The target is the BolA protein.

Target sequence: MASRGMSTVASRANRIRAKLQSTLEASALEIEDVSHQHAGHAAMRGNTSGETHFNLKIVSSKFEGQNLVKRHRMVYDLLADELQSGLHALSINAKTPQEVAPK

Starting minibinder sequence: MSEKDKEAKRALQDLMEEYKRTGEGRNAKVTLKVLKGGRWVAKLREGEDEFFFLAKVDGDKILKLELITRSFAEELKREFPQ

The two are predicted to dock like this:
């Protein structure tokens, strides 16, 4: 994706990446737009512009000591603007480095 | 409500009770609604904040938790009543 030198509008994926990386200091961050996979759901009738559903895989030590619900709230607080402006769903896999370490 | 649904509800309630034991979640109010296929909508309300989740549960295991908008949650409840 060639985003350097772009004018005033970053894609939603780029905005999500920046917000998650800056605050969560993620050691691993994968962002996948899966809106096409959900276009057949009735909730998406009439809206096919994309960038409405994302899978997020986030590895961050900031999740240490936090349960699943809290980890989701932490992500929500960073992305609330997106959820109010066209983002419909986030599938969040939020782990600590220890949780994803081998064995 | 099936026995699997009762197990799933208990698992989700336990997760929410664990969250409520944190200082940030202490006053959270939780509503759970079962959908088809092991899916549930959970609403967390704390003061002015409302959070909606779509959960996929198998028995007592929470397989997936998605953060969703209120409008999407309402559409799911209308389209997949139980």
């Amino acid at each position: 994706m060639a985003s350097r030198g772009m004018s005033t509008v970053a894609s939603r994926a780029n905005r999500i990446r920046a917000k998650l990386q800056s605050t969560l200091e993620a050691s691993a961050l994968e962002i996948e737009d899966v809106s096409h996979q959900h276009a057949g759901h009735a909730a998406m009738r009439g809206n096919t512009s994309g960038e409405t559903h994302f899978n997020l895989k986030i590895v961050s030590s900031k999740f240490e000591g936090q349960n699943l619900v809290k980890r989701h709230r932490m992500v929500y607080d960073l992305l609330a603007d997106e959820l109010q402006s066209g983002l419909h769903a986030l599938s969040i896999n939020a782990k600590t480095p220890q949780e994803v370490a081998p064995k | 409500m099936s026995e699997k649904d009762k197990e799933a509800k208990r698992a989700l309630q336990d997760l929410m009770e664990e969250y409520k034991r944190t200082g940030e979640g202490r006053n959270a109010k939780v509503t759970l609604k079962v959908l088809k296929g092991g899916r549930w909508v959970a609403k967390l309300r704390e003061g002015e904040d409302e959070f909606f989740f779509l959960a996929k549960v198998d028995g007592d295991k929470i397989l997936k938790l998605e953060l969703i908008t209120r409008s999407f949650a309402e559409e799911l409840k209308r389209e997949f009543p139980q």

All structures and binding effects described here are computed predictions, not measurements.

## Step 1: Leu65Arg

The binder's Leu65, on strand 4, rests against target Leu68 and His72 and makes a backbone hydrogen bond to that histidine. On this prediction, Leu65Arg would make binding far weaker. No reliable bound arrangement emerges, probably because a long, charged side chain suits this nonpolar contact poorly. The starting sequence remains the working design.

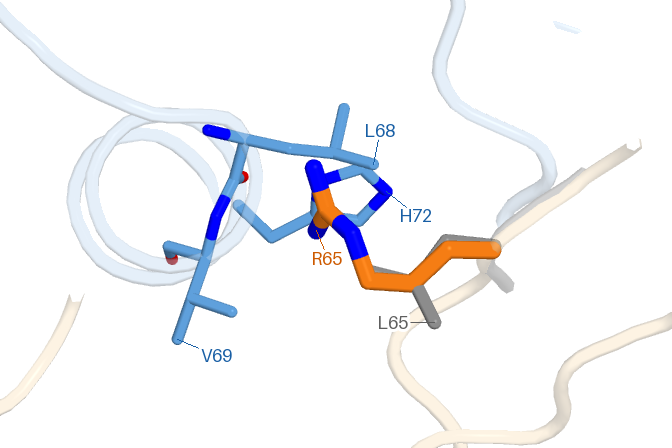
Leu65Arg laid onto the earlier pose near target Leu68, Val69 and His72, with the old side chain gray, the new one orange and target residues blue. Here and below, any dashes link polar atoms that lie close in one sampled model; the text follows the consensus of the predictions, so the two can differ.

## Step 2: Glu24Ala, Leu67Phe, Glu75Ile

In the binder, loop residue Glu24 forms a salt bridge with target Lys70, Leu67 on strand 4 contacts target His72, Tyr76 and Ile92, and Glu75 on helix 2 meets target Ala43. Grafting these mutations onto the working design loosens its predicted grip.

The salt bridge disappears and Phe67 loses target His72, while Ile75 still meets Ala43. The binder also shifts, drawing its Leu15 and Met16 off the target. Lost charge pairing and added bulk could both contribute.

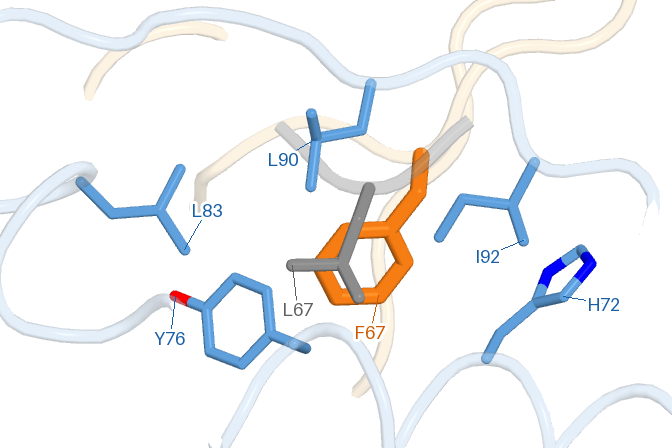
Leu67Phe with target His72, Tyr76, Leu90 and Ile92.

## Step 3: Glu46Asn, Leu65Val, Leu67Lys

Binder Glu46, on strand 2, pairs with the charge of target Arg73, while binder Leu65 and Leu67 both touch target His72. In this triple mutant, predicted binding is greatly diminished. The binder cannot be placed with confidence. Burying lysine among nonpolar side chains is a plausible cause, though the other mutations may share the blame.

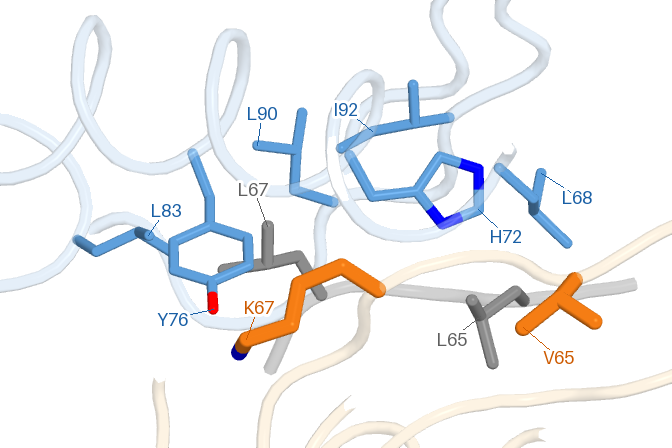
Leu67Lys and Leu65Val with target Leu68, His72, Tyr76 and Ile92.

## Step 4: Thr69Ser

Thr69, in the binder loop after strand 4, lies against target Leu83 and His88, with a hydrogen bond joining its backbone to that of His88. If Thr69Ser is made, binding is likely to be better.

Serine keeps these contacts, and binder Glu75 leaves target Ala43, so the contacts do not explain the gain. Shedding a methyl group may let the loop settle more comfortably. Ser69 enters the working design.

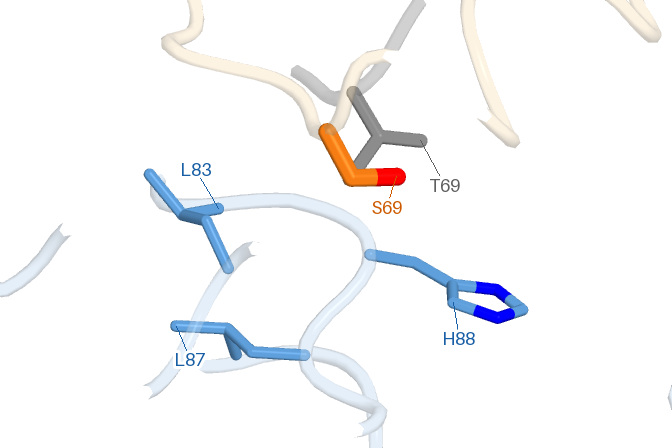
Thr69Ser with target Leu83, Leu87 and His88.

## Step 5: Glu46Lys, Ile68Ser, Ser69Met

Binder Glu46 pairs with target Arg73, Ile68 on strand 4 touches target Ala89, and Ser69 sits against target Leu83 and His88. Should these mutations be made, recognition is expected to deteriorate sharply. The model finds no convincing complex. Charge repulsion, lost nonpolar surface and a crowded loop are all possible causes.

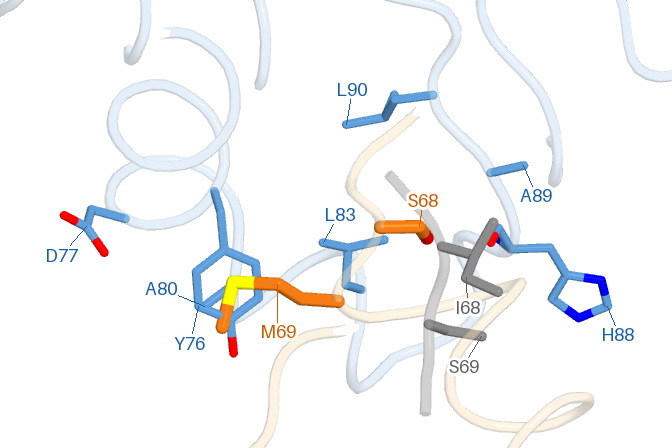
Ser69Met and Ile68Ser laid onto the earlier pose near target Leu83, His88 and Ala89.

## Step 6: Leu15Tyr, Glu50Met, Ile68Leu

Binder Leu15, on helix 1, touches target Val69; Glu50, on strand 3, makes a backbone hydrogen bond to target Tyr76; and Ile68 meets target Ala89. These mutations would make predicted binding much weaker.

Tyr15 moves to target Leu68, Met50 has no lasting contact, and the binder's new Leu68 retains target Ala89. Some contacts form elsewhere, but binder Met16 loses target Val69, and binder Leu65 loses target Leu68 and its hydrogen bond to His72. The larger tyrosine may be displacing its neighbours.

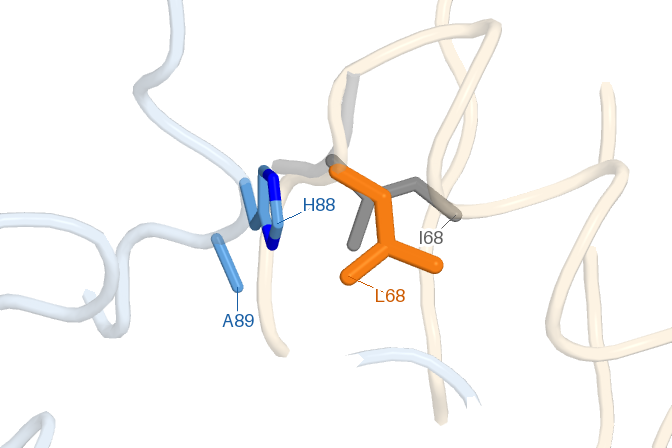
Ile68Leu with target His88 and Ala89.

## Step 7: Glu46Gln

This mutation replaces the binder's acidic partner for target Arg73 with a neutral amide of similar size. Introducing it into the working design greatly loosens the modelled grip.

Gln46 hydrogen-bonds to Arg73 in place of the salt bridge. Nearby contacts rearrange: some are gained, but binder Tyr19 and Glu24 both lose target Lys70, and binder Met16 loses target Val69. The cost may come from giving up charge attraction without gaining nonpolar packing at this position.

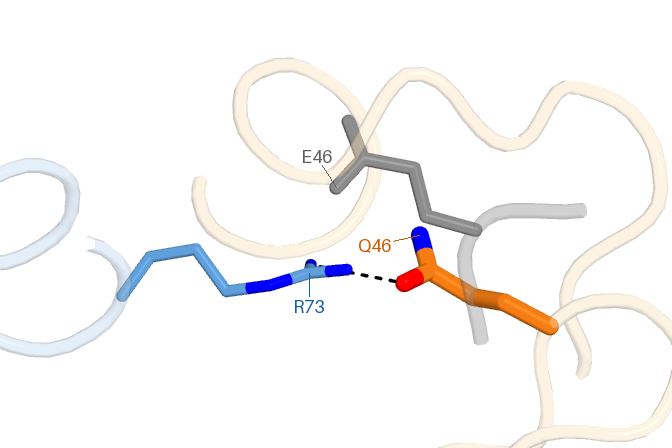
Glu46Gln with target Arg73.

## Step 8: Leu67Ile

In the working design, Leu67 lies among target Tyr76, Leu83, Leu90 and Ile92, its backbone hydrogen-bonded to that of Leu90. In the Leu67Ile mutant, predicted binding is enhanced.

Isoleucine keeps these contacts and also reaches target His72 and Val75. It has leucine's size but branches nearer the backbone, a shape that seems to fit this pocket better. The gain comes even though binder Asp49 loses its salt bridge to target Arg73 and Ser69 its packing against target His88. Ile67 is carried forward.

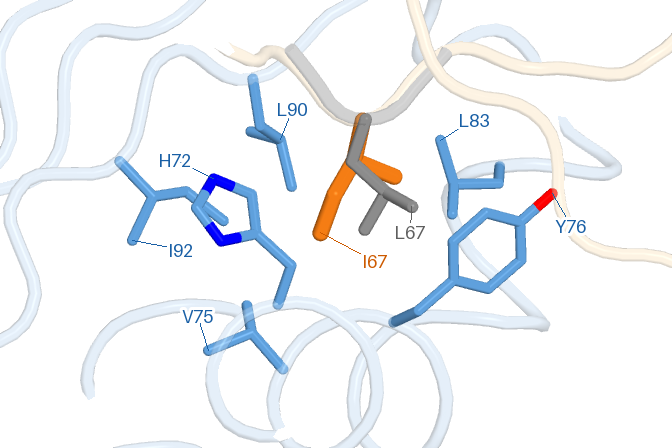
Leu67Ile with target His72, Val75, Tyr76, Leu83, Leu90 and Ile92.

## Step 9: Phe51Tyr, Ile62Leu, Glu79Val

Binder Phe51, on strand 3, leans on target Arg73 and Tyr76. Ile62 on strand 4 and Glu79 on helix 2 have no stable contact with the target. If all three mutations are made, binding is likely to be better.

Tyr51 keeps the ring contacts and adds packing and a hydrogen bond with target Asp77. Leu62 only grazes target Leu68, and Val79 stays clear. The tyrosine hydroxyl is the most apparent explanation, but its effect is not isolated. All three join the working design.

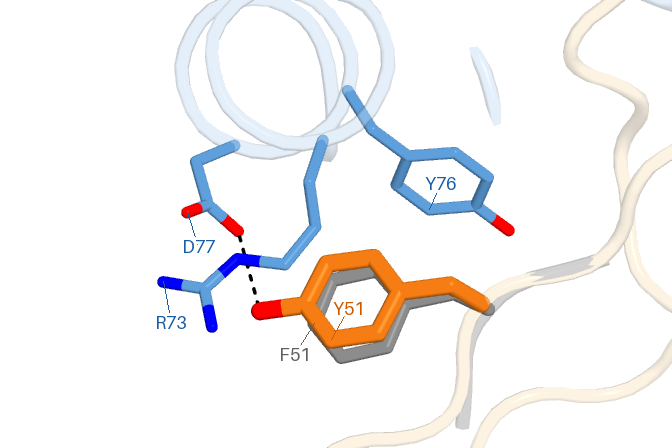
Phe51Tyr with target Arg73, Tyr76 and Asp77.

## Step 10: Ser69Ile

Binder Ser69 now touches target Leu83 and bonds to the backbone of target His88. Should Ser69Ile be made, recognition is predicted to deteriorate markedly.

Isoleucine preserves both interactions, but others suffer: binder Tyr51 loses packing with target Asp77, Ile67 loses target Val75, and Ile68 loses a backbone hydrogen bond to target Tyr76. Together with serine's advantage over threonine, this suggests that bulk here disturbs the seating of the neighbouring strands.

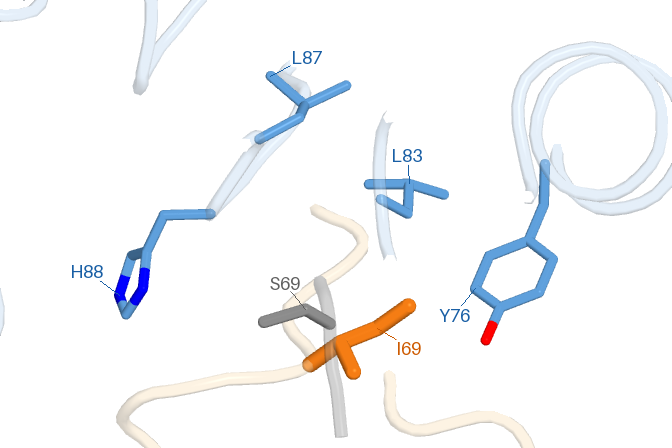
Ser69Ile with target Tyr76, Leu83 and His88.

## Step 11: Glu18Asp, Tyr51Phe, Ile67Lys

Binder Glu18, on helix 1, touches target Asn67, Tyr51 bonds to target Asp77, and Ile67 fills the nonpolar pocket. On this prediction, the three mutations would make binding far weaker. No dependable pose results. As in step 3, lysine at position 67 is a likely culprit, although again it is not tested alone.

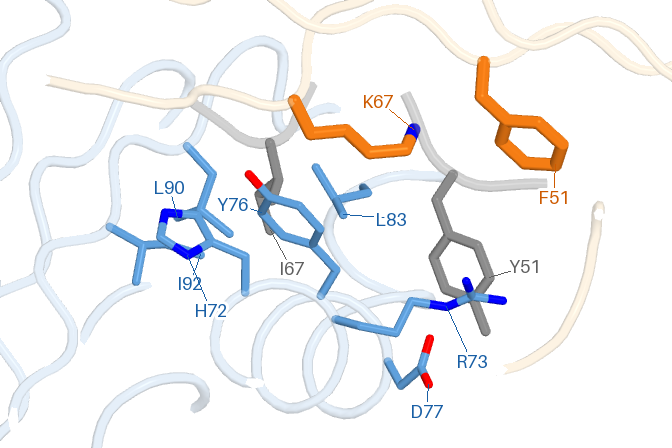
Ile67Lys and Tyr51Phe with target His72, Tyr76, Asp77 and Ile92.

## Step 12: Glu24Val, Lys64Thr, Phe72Val

Binder Glu24 pairs with target Lys70, Lys64 on strand 4 brushes target Ser91, and Phe72 on helix 2 covers target His88 and Ala89. Grafting on these mutations loosens the computed grip.

Val24 only skims target Lys70 and Arg73, Thr64 makes no lasting contact, and Val72 retains just His88. Binder Ile68 also loses target Ala89, though Ile67 picks up target Leu83. The missing salt bridge and the smaller cover over Ala89 could each matter.

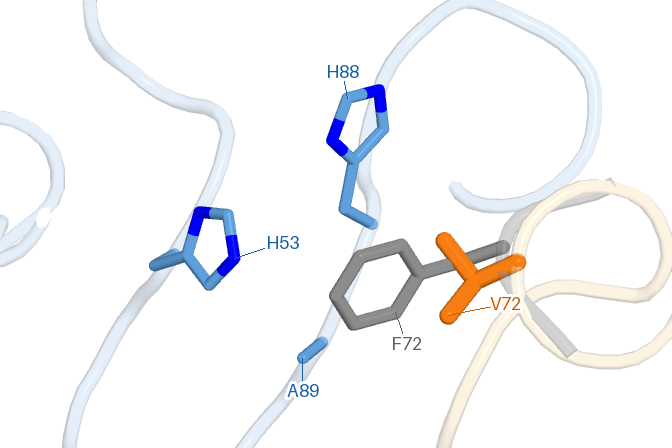
Phe72Val with target His53, His88 and Ala89.

## Step 13: Phe53Ile

The ring of binder Phe53, on strand 3, sits against target His72. In the Phe53Ile mutant, modelled binding is severely diminished.

Isoleucine makes only glancing contact with target Val69 and His72. Binder Tyr19 loses its hydrogen bond to target Arg73, and Tyr51 loses target Asp77, although binder Asp49 and Glu50 regain polar contacts. The flat ring probably provides reach and support that the shorter, branched side chain cannot.

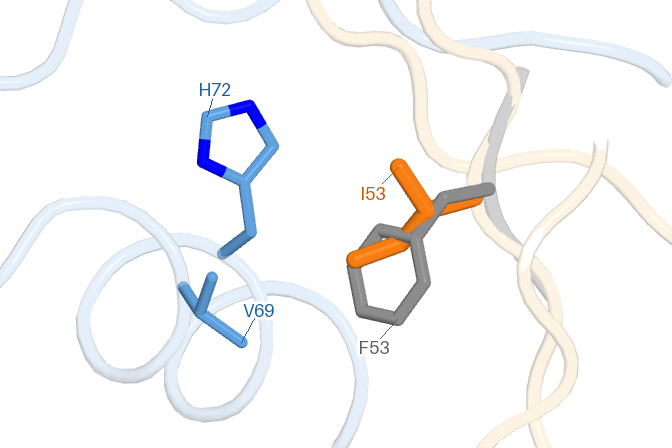
Phe53Ile with target Val69 and His72.

## Step 14: Tyr19Gln, Glu66Leu, Ile67Trp

Binder Tyr19, on helix 1, lies across target Val69 and Lys70 and hydrogen-bonds to Arg73. On strand 4, Glu66 contacts target Leu90 and Ser91, and Ile67 occupies the pocket. If these mutations are made, binding is likely to be much poorer. No trustworthy complex is predicted. Tryptophan may overfill the pocket, and removing the Tyr19 ring may add to the cost.

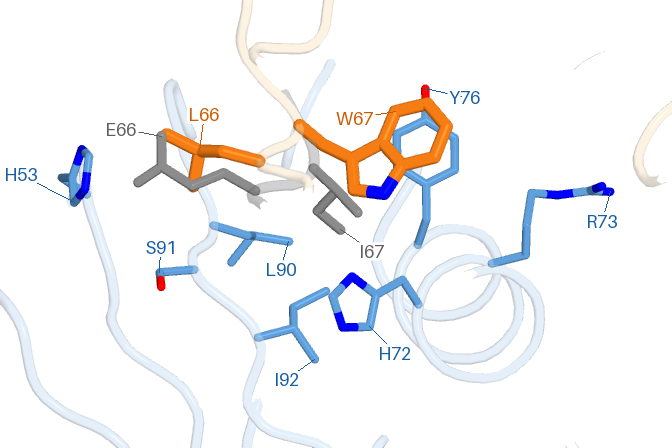
Ile67Trp and Glu66Leu with target His72, Tyr76, Leu90 and Ser91.

## Step 15: Glu46Ile, Phe52Leu, Leu65Phe

Binder Glu46 pairs with target Arg73, Phe52 on strand 3 grazes target Tyr76, and Leu65 contacts target Leu68 and His72. Should these mutations be made, recognition is expected to continue about unaltered.

Phe65 and Leu52 reproduce the old contacts, Ile46 packs against Arg73, and binder Ile67 and Val79 gain target Leu83 and Ala43, respectively. The salt bridge is therefore dispensable in this combination, perhaps because nonpolar packing compensates in a way that glutamine could not. The working design stays as it is.

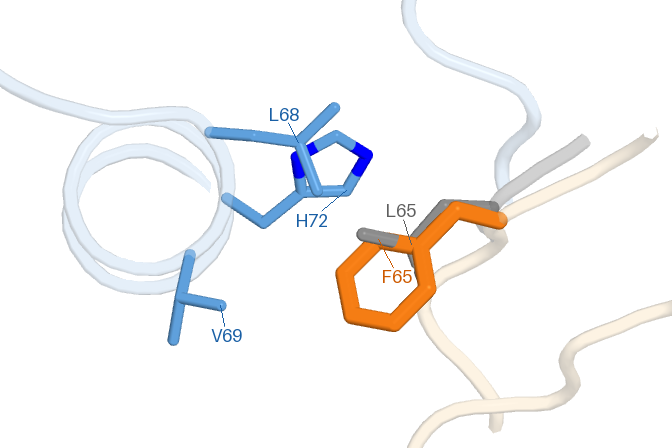
Leu65Phe with target Leu68, Val69 and His72.

## Step 16: Glu7Leu, Arg21Glu, Arg45Glu

Binder Glu7 and Arg21, on helix 1, and Arg45, on strand 2, make no persistent target contact. On this prediction, mutating them would leave binding essentially no different. The replacements also stay off the target, which probably explains the tolerance. They are not kept.

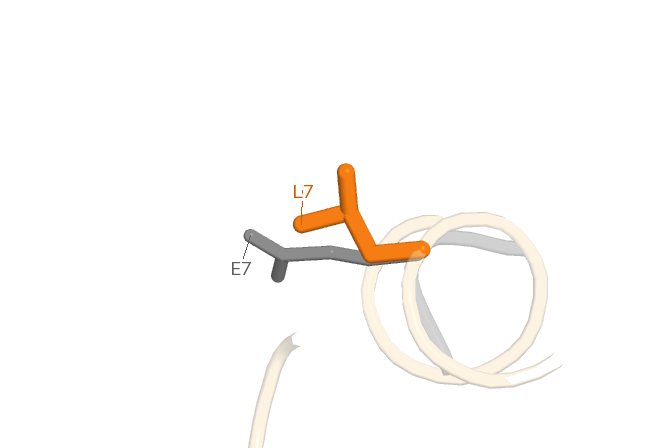
Glu7Leu, with no target residue near enough to draw.

## Step 17: Lys64Gln, Ile67Ser, Ile68Ser

Along binder strand 4, Lys64 brushes target Ser91, Ile67 fills the pocket, and Ile68 touches target Ala89 and makes a backbone hydrogen bond to target Tyr76. Adding these mutations drastically loosens the predicted grip. The binder has no well-defined placement, plausibly because the small, polar serines strip away much of the strand's nonpolar surface.

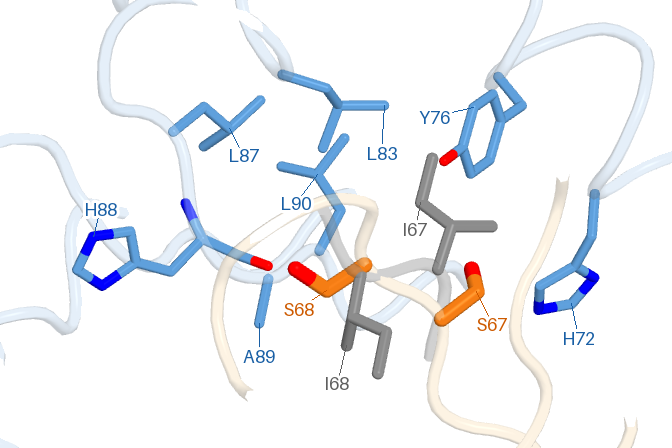
Ile67Ser and Ile68Ser laid onto the earlier pose near target Tyr76, Ala89 and Leu90.

## Step 18: Glu66Asp

Binder Glu66 runs alongside target Leu90 and Ser91. In the Glu66Asp mutant, predicted binding is roughly preserved. The shorter acid keeps both contacts and adds a hydrogen bond to Ser91. Such a bond may bring little net benefit when it replaces bonds to water. The working design retains Glu66.

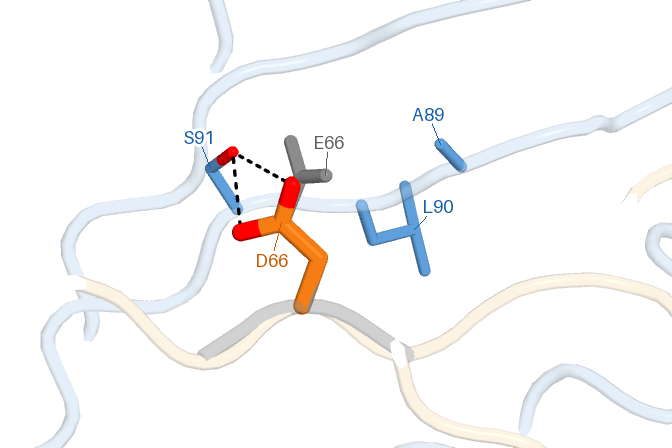
Glu66Asp with target Ala89, Leu90 and Ser91.

## Step 19: Leu44Phe

Binder Leu44, on strand 2, only just reaches target Val69. If Leu44Phe is made, binding is likely to be far poorer. Phenylalanine touches Val69 just as lightly, so the contacts offer no explanation. The larger ring might disrupt the binder's own packing.

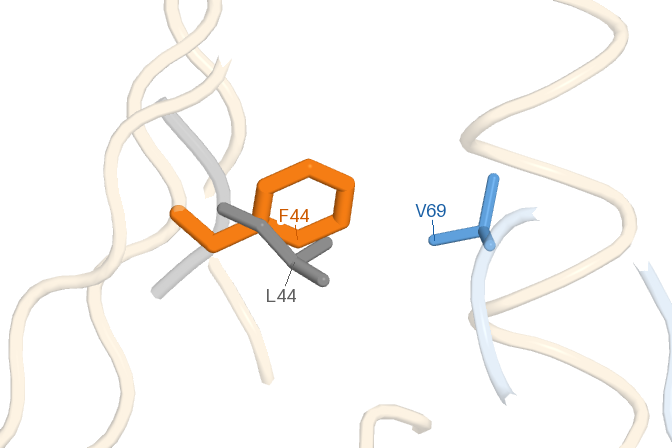
Leu44Phe with target Val69.

## The resulting design

The best design carries Phe51Tyr, Ile62Leu, Leu67Ile, Thr69Ser and Glu79Val. It is predicted to bind far better than the start, with a confidently modelled interface.

Final sequence: MSEKDKEAKRALQDLMEEYKRTGEGRNAKVTLKVLKGGRWVAKLREGEDEYFFLAKVDGDKLLKLEIISRSFAEELKRVFPQ

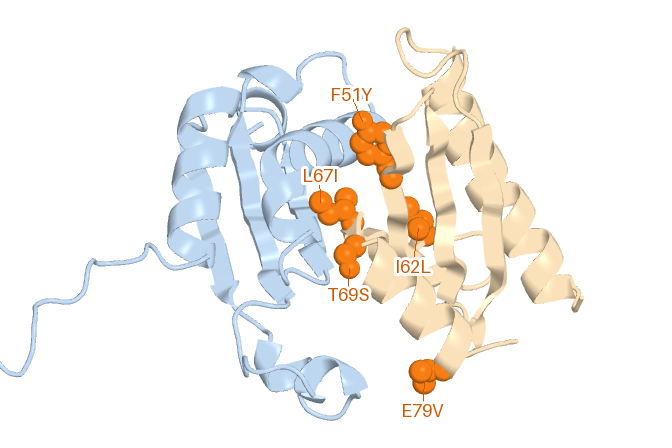
The final complex, with the target pale blue, the binder pale orange and side chains that differ from the start as orange spheres.

## What BolA wants from a binder

The predictions favor a binder whose strand 4 and following loop pair with the target backbone at Leu90 and His88. Binder position 67 does best with isoleucine, filling the pocket of target His72, Val75, Tyr76, Leu90 and Ile92. Charged, small polar and aromatic replacements all fare worse, though each comes with other mutations. Position 69 favors a small serine, and position 65 a nonpolar side chain, either leucine or, in one combination, phenylalanine.

Against the target helix, the predictions favor binder Phe53 on target His72 and probably Tyr51 reaching target Asp77. The best design also keeps Leu15, Met16 and Tyr19 around target Val69, and Ile68 and Phe72 over target Ala89. Binder Glu24 and Glu46 complement target Lys70 and Arg73, although isoleucine can stand in at 46 alongside other changes.

The clearest things to avoid in the binder, on these predictions, are arginine at 65, bulk at 69, loss of the ring at 53, glutamine at 46 and phenylalanine at 44.